# Minibinder design review: a Prevotellaceae thioredoxin family protein

The target is a thioredoxin family protein from Prevotellaceae.

Target sequence: MENKEKKGFWASLFSTKSNKCSCSAGYTVPAEKESTVVPVVDASKVKEIKVLGPGCAKCKSTYAVVENVVKNSGLGITVTKVDDIGEIMRYNIMSTPAIVINETVVMKGYVPSEAEVRNLLGL

Starting binder: SKFPKVFERIANDDDLLYEFKDQVIDVLKEKGLKIKDLKDKDKLEDVARAAIKELLSDYVDEDDDEFDEVVMLMKMLNYKVYIKYN

Predicted structure:
């Protein structure tokens, strides 16, 4: 019945992208992504790092990078994979993978390098 | 891939999310489900896959490398509908 309207909805979303003004959207959050930077750099107080993501390839890669950095650090930090949608959405995000340290989302939307993960931990 | 940006736009624009909600309701009706059922992990998965087939068949199919990512994005968007509209 309404399939034509539904296809129009999605078609407009996929077709607009040449030079759409980014003044309101862009990535919306100039200061917000920076304001979520964790100023605490004492890795000895970090007991757990959570990698949020429901099992996509990027989420698996992110988990592997984080686990490798933590393993090489020798700090006994637990790396937890959170793949339950309900738990992920408690952090009010729509971008995965995401990394949570001390209940604060410190990174989202891309696969970090090992160096980036070390910086997030203060290593 | 354009999918993460498209889904994020819908999630962050209340008007787009509301229009998307109507589409999810149609998918839910076909399965005999209600918005509140989206909290159930198995039903959320079923609805997300059905929604992809109904709504995104022109953009992705089950053989695409991106399909698992699109399932993930659809599940997250449907769950946001649950949070906002149940």
């Amino acid at each position: 019945m309404e399939n034509k309207e539904k296809k129009g909805f999605w078609a407009s979303l996929f077709s607009t992208k040449s030079n759409k003004c980014s003044c309101s959207a862009g990535y919306t959050v100039p200061a917000e992504k920076e304001s979520t930077v964790v100023p605490v750099v004492d890795a000895s107080k970090v007991k757990e790092i959570k990698v949020l993501g429901p099992g996509c390839a990027k989420c698996k890669s992110t988990y592997a990078v984080v686990e490798n950095v933590v393993k090489n650090s020798g700090l006994g930090i637990t790396v937890t994979k959170v793949d339950d949608i309900g738990e992920i959405m408690r952090y009010n995000i729509m971008s995965t993978p995401a990394i949570v340290i001390n209940e604060t989302v410190v990174m989202k939307g891309y696969v970090p390098s090992e160096a980036e993960v070390r910086n997030l931990l203060g290593l | 891939s354009k999918f993460p940006k498209v889904f994020e736009r819908i999630a962050n624009d209340d008007d787009l999310l509301y229009e998307f909600k109507d589409q999810v309701i149609d998918v839910l009706k076909e399965k005999g489900l209600k918005i509140k059922d989206l909290k159930d992990k198995d039903k959320l998965e079923d609805v997300a896959r059905a929604a992809i087939k109904e709504l995104l068949s022109d953009y992705v199919d089950e053989d695409d490398d991106e399909f698992d990512e699109v399932v993930m994005l659809m599940k997250m968007l449907n769950y946001k509908v649950y949070i906002k509209y149940n």

All structures and binding effects described here are computed, not measured.

## A11G/L55K

Binder A11, in helix 1, rests against target M94, and binder L55, in helix 4, meets target K6 and W10. A11G/L55K is predicted to leave binding about as it is, so the starting design remains the baseline.

G11 only grazes M94, while K55 loses K6 but keeps W10. The hydrocarbon stem of lysine may stand in for leucine, and a new contact between binder M74 and W10 may help compensate.

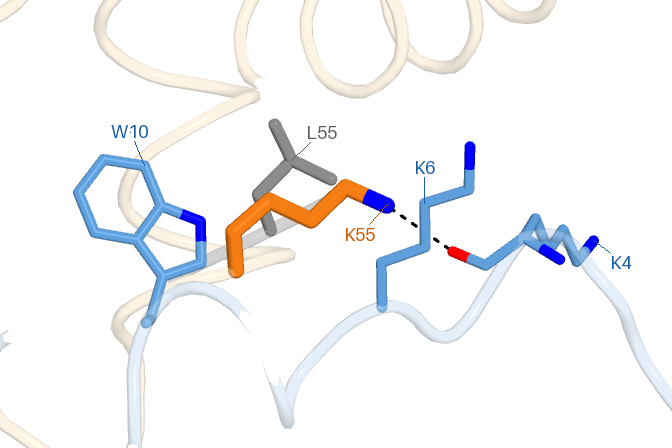
L55K is shown with target K4, K6 and W10, with the old side chain in gray, the new one in orange and target residues in blue. These views use one predicted model apiece and draw its polar contacts as dashes; the text counts only contacts that most of the models share.

## L77F

Binder L77, in helix 5, lies against target M94. In predicted binding, L77F makes the candidate inferior to the baseline, and it is dropped.

F77 still meets M94, and binder R9 gains contact with target L13, so the contacts do not explain the decline. A rigid ring may fit here less well than leucine.

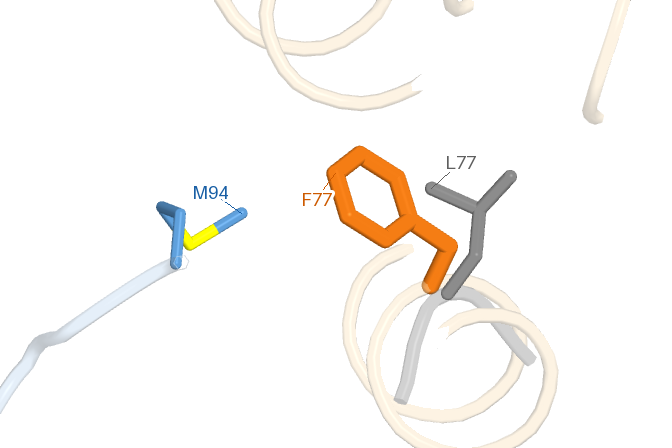
L77F is shown with target M94.

## M72I

Binder M72, also in helix 5, covers target loop residues P54 and C56. Following M72I, the binder is expected to bind more tightly, and this candidate becomes the baseline.

I72 keeps the same partners, although binder E69 loses its salt bridge to target K58. Isoleucine is less flexible than methionine and may offer this nonpolar patch a better-defined surface.

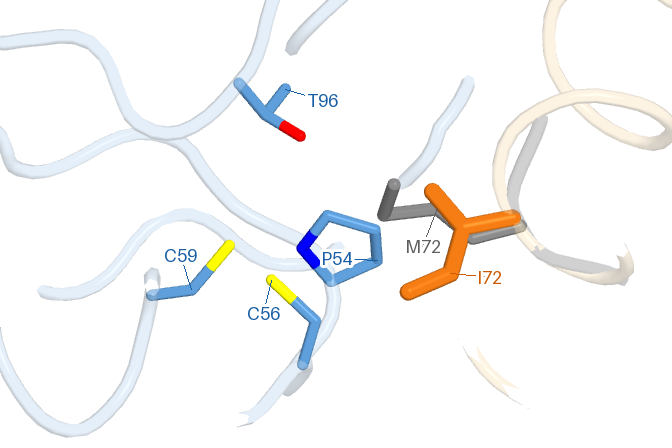
M72I is shown with target P54, C56, C59 and T96.

## D58N/K75E

Binder loop residue D58 forms a salt bridge with target K7, and K75 in helix 5 leans on target I85. D58N/K75E has a roughly neutral influence on modelled binding and is not kept.

N58 hardly reaches K7, while E75 still meets I85. Unless the effects cancel, neither the salt bridge nor the sign of the charge at 75 matters much.

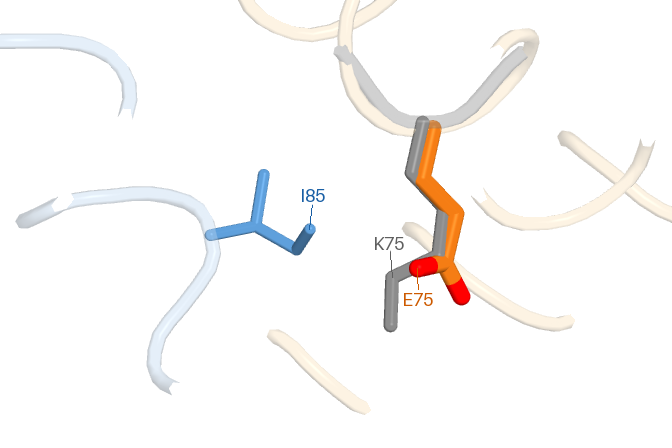
K75E is shown with target I85.

## V6I/A11Y

In binder helix 1, V6 nestles among target W10, L13 and F14, and A11 touches target M94. V6I/A11Y is predicted to weaken binding, and the baseline stands.

I6 retains valine's partners. Y11 reaches target M89, N92 and M94 and hydrogen-bonds to N92. These added contacts do not account for the loss; either larger side chain may crowd an already close fit.

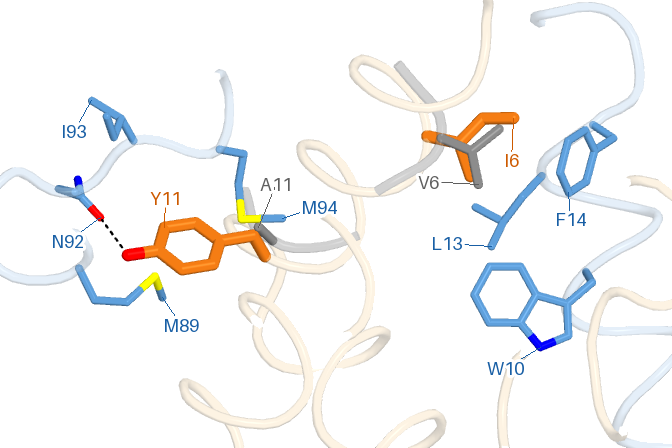
V6I/A11Y is shown with target W10, L13, F14, M89, N92, I93 and M94.

## K5D/I72K

Binder K5, in helix 1, only brushes target N19, whereas I72 covers target P54 and C56. K5D/I72K makes the candidate far inferior to the baseline in predicted binding, and it is discarded.

D5 has no consistent partner, K72 keeps P54 but loses C56, and binder L44 parts from target I85. A charge on the nonpolar patch is the likelier cause, though K5D may contribute.

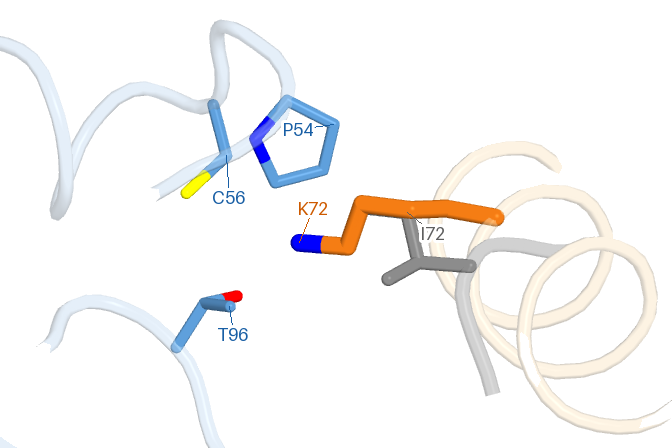
I72K is shown with target P54, C56 and T96.

## S57P/K75Q

Binder loop residue S57 has no lasting target contact, and K75 lies against target I85. Following S57P/K75Q, the binder is expected to bind about as tightly as the baseline, which is retained.

P57 also stays clear of the target, though neighboring binder L56 loses target F14. Q75 keeps I85. Lysine, glutamate and glutamine all seem acceptable at 75, probably because each offers a hydrocarbon stem.

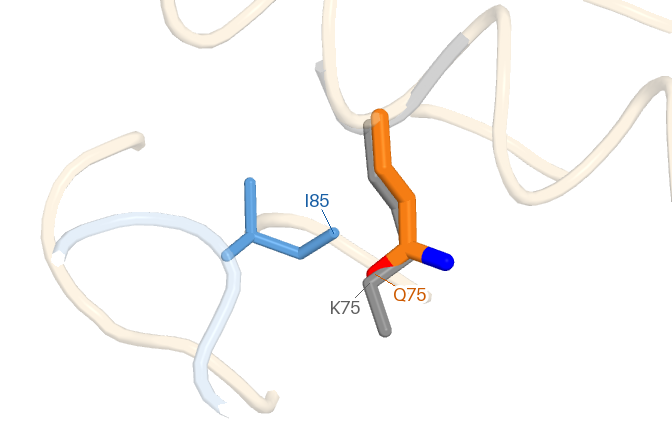
K75Q is shown with target I85.

## A51L/Y79F

Binder A51, in helix 4, makes no regular target contact, while Y79 in helix 5 spans target I85, G86 and M89. A51L/Y79F has little net influence on computed binding and is not adopted.

L51 remains out of contact, and F79 keeps tyrosine's partners, suggesting that the ring matters more than the hydroxyl. Elsewhere, binder M74 gains target W10, while binder Y59 loses W10 and its hydrogen bond to the backbone of target A11.

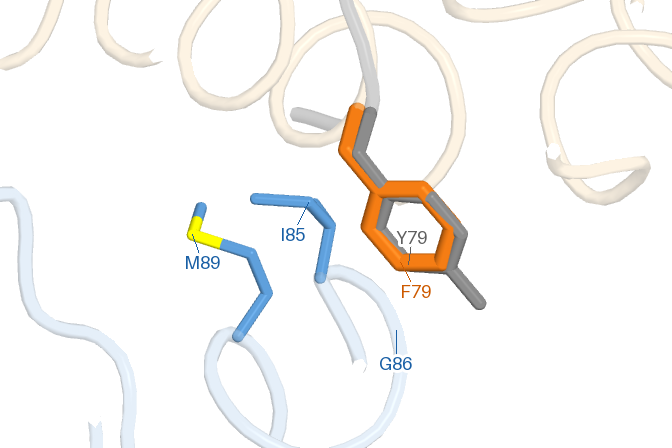
Y79F is shown with target I85, G86 and M89.

## I10F/D58W

Binder I10, in helix 1, fits against target F9, W10 and L13, and D58 pairs with target K7. I10F/D58W is predicted to weaken binding sharply and is set aside.

The complex cannot be modelled reliably, so new contacts are unknown. The earlier D58N candidate gives up the salt bridge without evident cost, which points toward excess bulk at one or both positions.

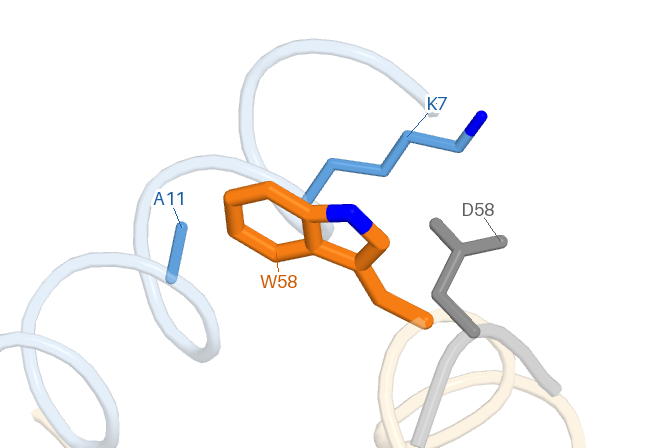
D58W, overlaid on the baseline pose, is shown with target K7 and A11.

## A11W/L56G

Binder A11 touches target M94, and loop residue L56 sits against target W10 and F14 in the starting complex. In predicted binding, A11W/L56G leaves the candidate far below the baseline, which stays.

No dependable binding arrangement emerges. Tryptophan may overfill position 11, consistent with the A11Y candidate, while glycine removes a hydrophobic side chain and may loosen the loop. Their effects cannot be separated.

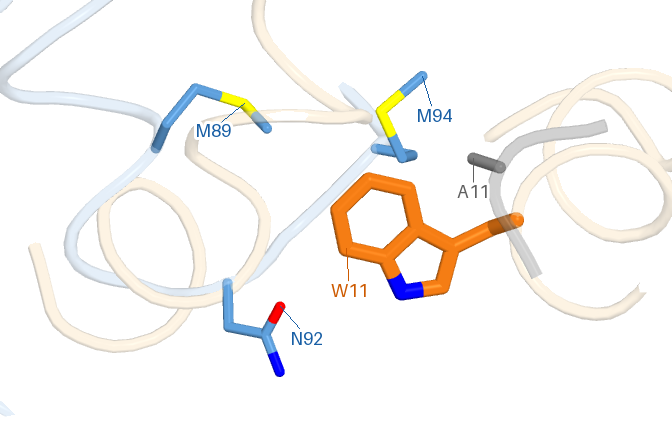
A11W, overlaid on the baseline pose, is shown with target M89, N92 and M94.

## K5R/I72E

Binder K5 skims target N19, and I72 lies over target P54 and C56. Following K5R/I72E, the binder is expected to bind less tightly, so neither replacement is kept.

R5 finds no stable partner, and E72, like K72, holds P54 but loses C56. The patch appears to prefer a nonpolar side chain to either charge, although both comparisons also alter position 5.

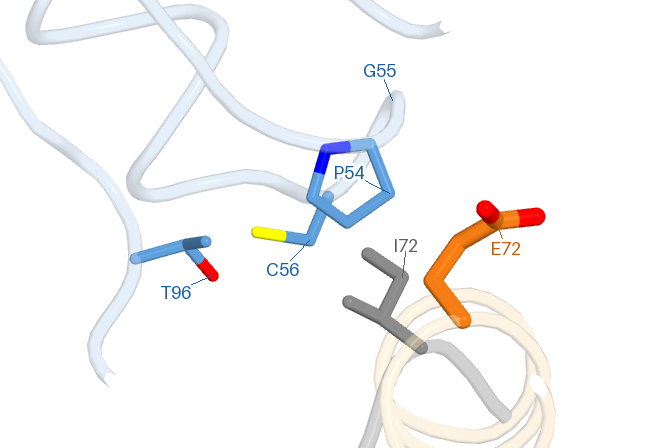
I72E is shown with target P54, G55, C56 and T96.

## K5T/L56M

Binder K5 makes only glancing contact with target N19, while L56 sits beside target W10 and F14. K5T/L56M strongly disfavors modelled binding, and the baseline is unchanged.

The binder's placement becomes uncertain. Methionine is hydrophobic too, so leucine's branched shape may matter. However, every candidate that replaces K5 also loses ground, so a role for that lysine cannot be excluded.

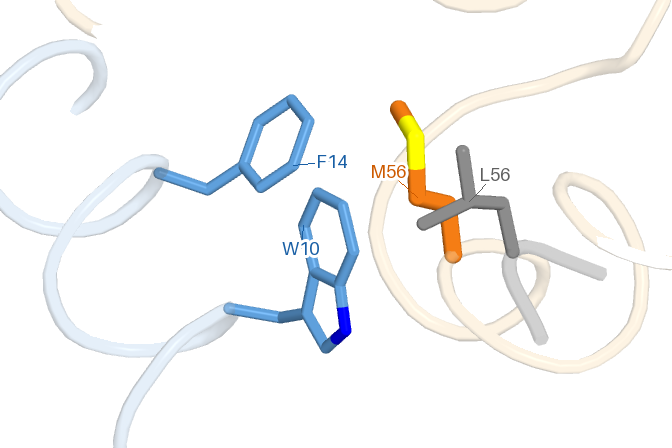
L56M is shown with target W10 and F14.

## L16E/L77E

Binder L16, in helix 2, meets target F9, and L77 only lightly touches target M94 in the current baseline. L16E/L77E is predicted to weaken binding and is not carried forward.

E16 still meets F9, and E77 lies against M94. Both place a carboxylate beside a hydrophobic side chain, probably shedding water without gaining a compensating partner.

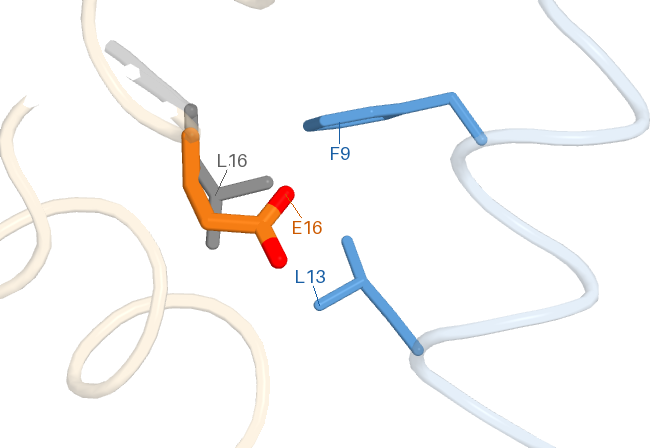
L16E is shown with target F9 and L13.

## D26Y/I83M

Binder D26, in helix 2, forms a salt bridge with target K6 but sits near the like-charged target E2. Binder I83, in helix 5, scarcely reaches target M89. D26Y/I83M makes the candidate superior in predicted binding, and it becomes the baseline.

Y26 only brushes K6, losing both the salt bridge and the repulsion, while M83 settles against M89. Charge relief and methionine's longer reach are both plausible contributors, but neither is tested alone.

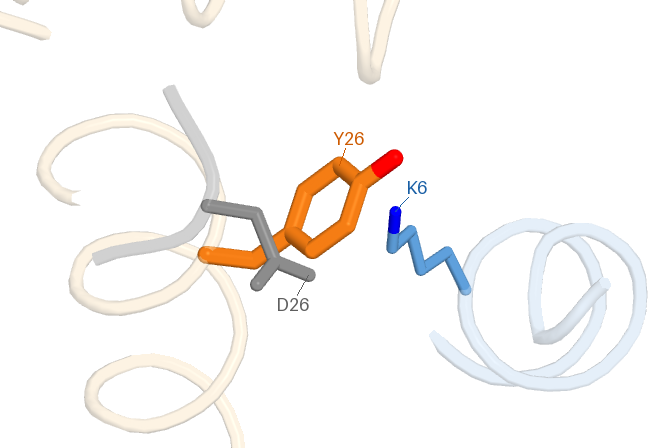
D26Y is shown with target K6.

## L73R/M76L

In binder helix 5, L73 just grazes target M94, and M76 touches target M89, I93, M94 and T96. Following L73R/M76L, the binder is expected to bind more tightly, and both replacements enter the baseline.

R73 hydrogen-bonds to target S95 and the backbone of M94, while L76 sits against target I85, M89 and M94. Binder E8 gains a salt bridge to target K108, and binder K2 a hydrogen bond to the backbone of target F14, though binder F7 loses target W10. Arginine may satisfy the loop's polar groups while leucine fills the adjacent hydrophobic surface; the gain belongs to the pair.

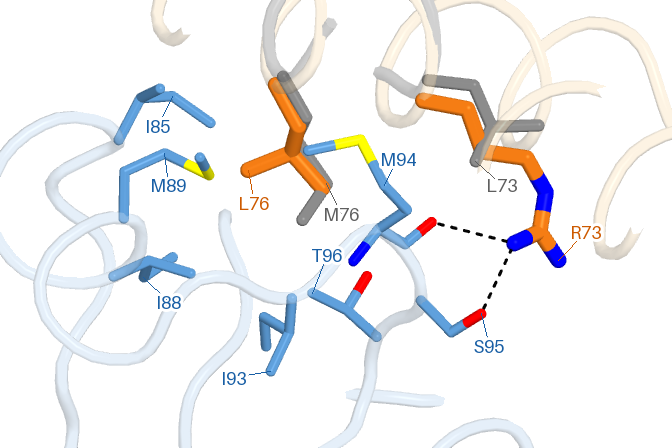
L73R/M76L is shown with target I85, I88, M89, I93, M94, S95 and T96.

## L16F/L76V

Binder L16 contacts target F9, and L76 contacts target I85, M89 and M94. L16F/L76V strongly disfavors computed binding and is dropped.

The prediction yields no trustworthy complex. Valine may be too short for a site that accepts leucine and methionine, or phenylalanine may crowd F9.

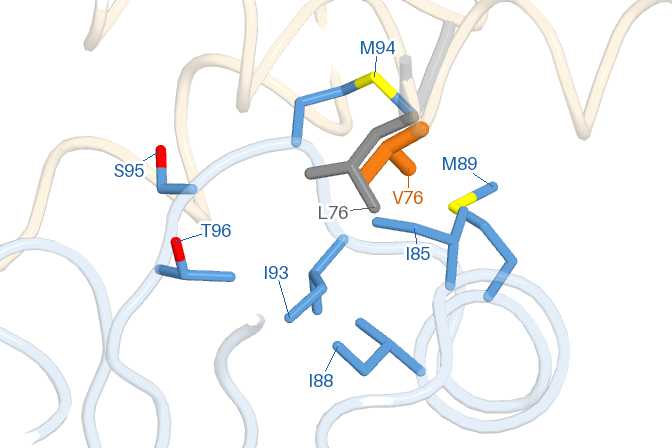
L76V, overlaid on the baseline pose, is shown with target I85, I88, M89, I93, M94, S95 and T96.

## F3A/E8I

In binder helix 1, F3 rests against target F14, while E8 touches target M94 and pairs with target K108. F3A/E8I is predicted to weaken binding greatly, and the baseline holds.

The binding mode is again unresolved. Alanine removes an aromatic contact and isoleucine cannot form the salt bridge, so either loss could be responsible.

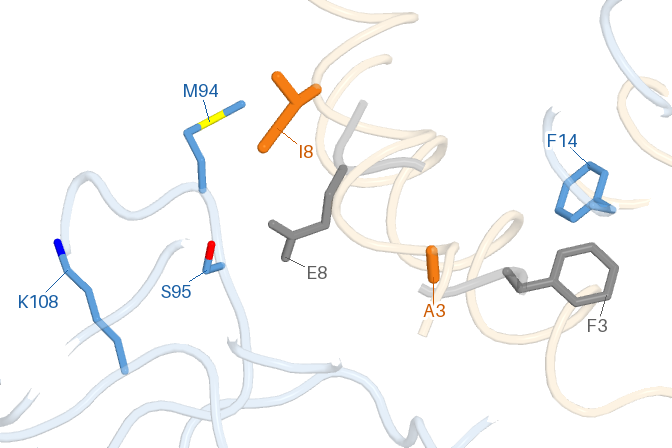
F3A/E8I is shown with target F14, M94, S95 and K108.

## F20L

Binder F20, in helix 2, lies against target F9 and W10. In predicted binding, F20L makes the candidate far inferior to the baseline, and it is not kept.

L20 retains W10 but loses F9, and a new contact between binder R9 and target L13 does not make up the difference. A broad aromatic face appears necessary to bridge the two target rings.

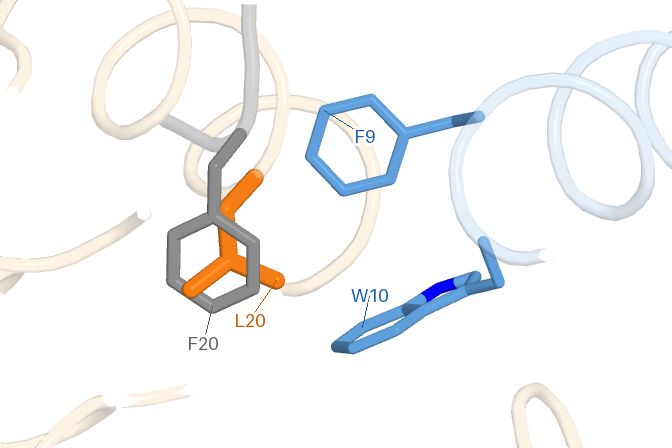
F20L is shown with target F9 and W10.

## What the predictions favor

The best design carries D26Y/M72I/L73R/M76L/I83M. Its interface is modelled with confidence, and its predicted binding is far better than that of the starting design.

Final binder: SKFPKVFERIANDDDLLYEFKDQVIYVLKEKGLKIKDLKDKDKLEDVARAAIKELLSDYVDEDDDEFDEVVIRMKLLNYKVYMKYN

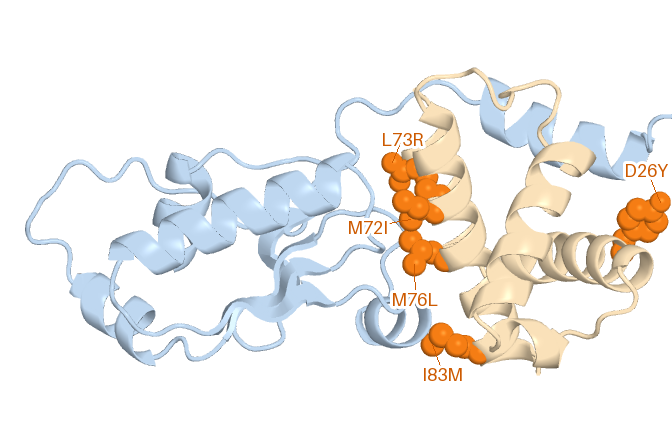
The final complex is shown with the target in pale blue, the binder in pale orange and side chains that differ from the start as orange spheres.

The predictions favor close hydrophobic coverage of two regions. The first is the target helix bearing F9, W10, L13 and F14, engaged by binder F3, V6, I10, L16, F20, L55, L56 and Y59. A single replacement supports keeping phenylalanine at 20. Paired replacements suggest, less firmly, keeping the ring at 3, aliphatic side chains at 6 and 10, and leucine at 16 and 56.

The second region comprises target P54, C56, I85, M89 and M94, met largely by binder helix 5. Here the predictions favor isoleucine at 72 and leucine at 77, and accept either tyrosine or phenylalanine at 79. Leucine at 76, methionine at 83 and, in helix 2, tyrosine at 26 each belong to an improving pair. Polar support comes from binder R73 at target M94 and S95, and from binder E8 at target K108. Binder positions 55, 58 and 75 appear to tolerate some change in charge.

The predictions argue against charges at binder positions 16, 72 and 77, large rings at 10, 11 and 77, and smaller side chains at 20 and probably 76. Added contacts alone do not ensure better predicted binding; side chains that match the size and polarity of their patch fare best.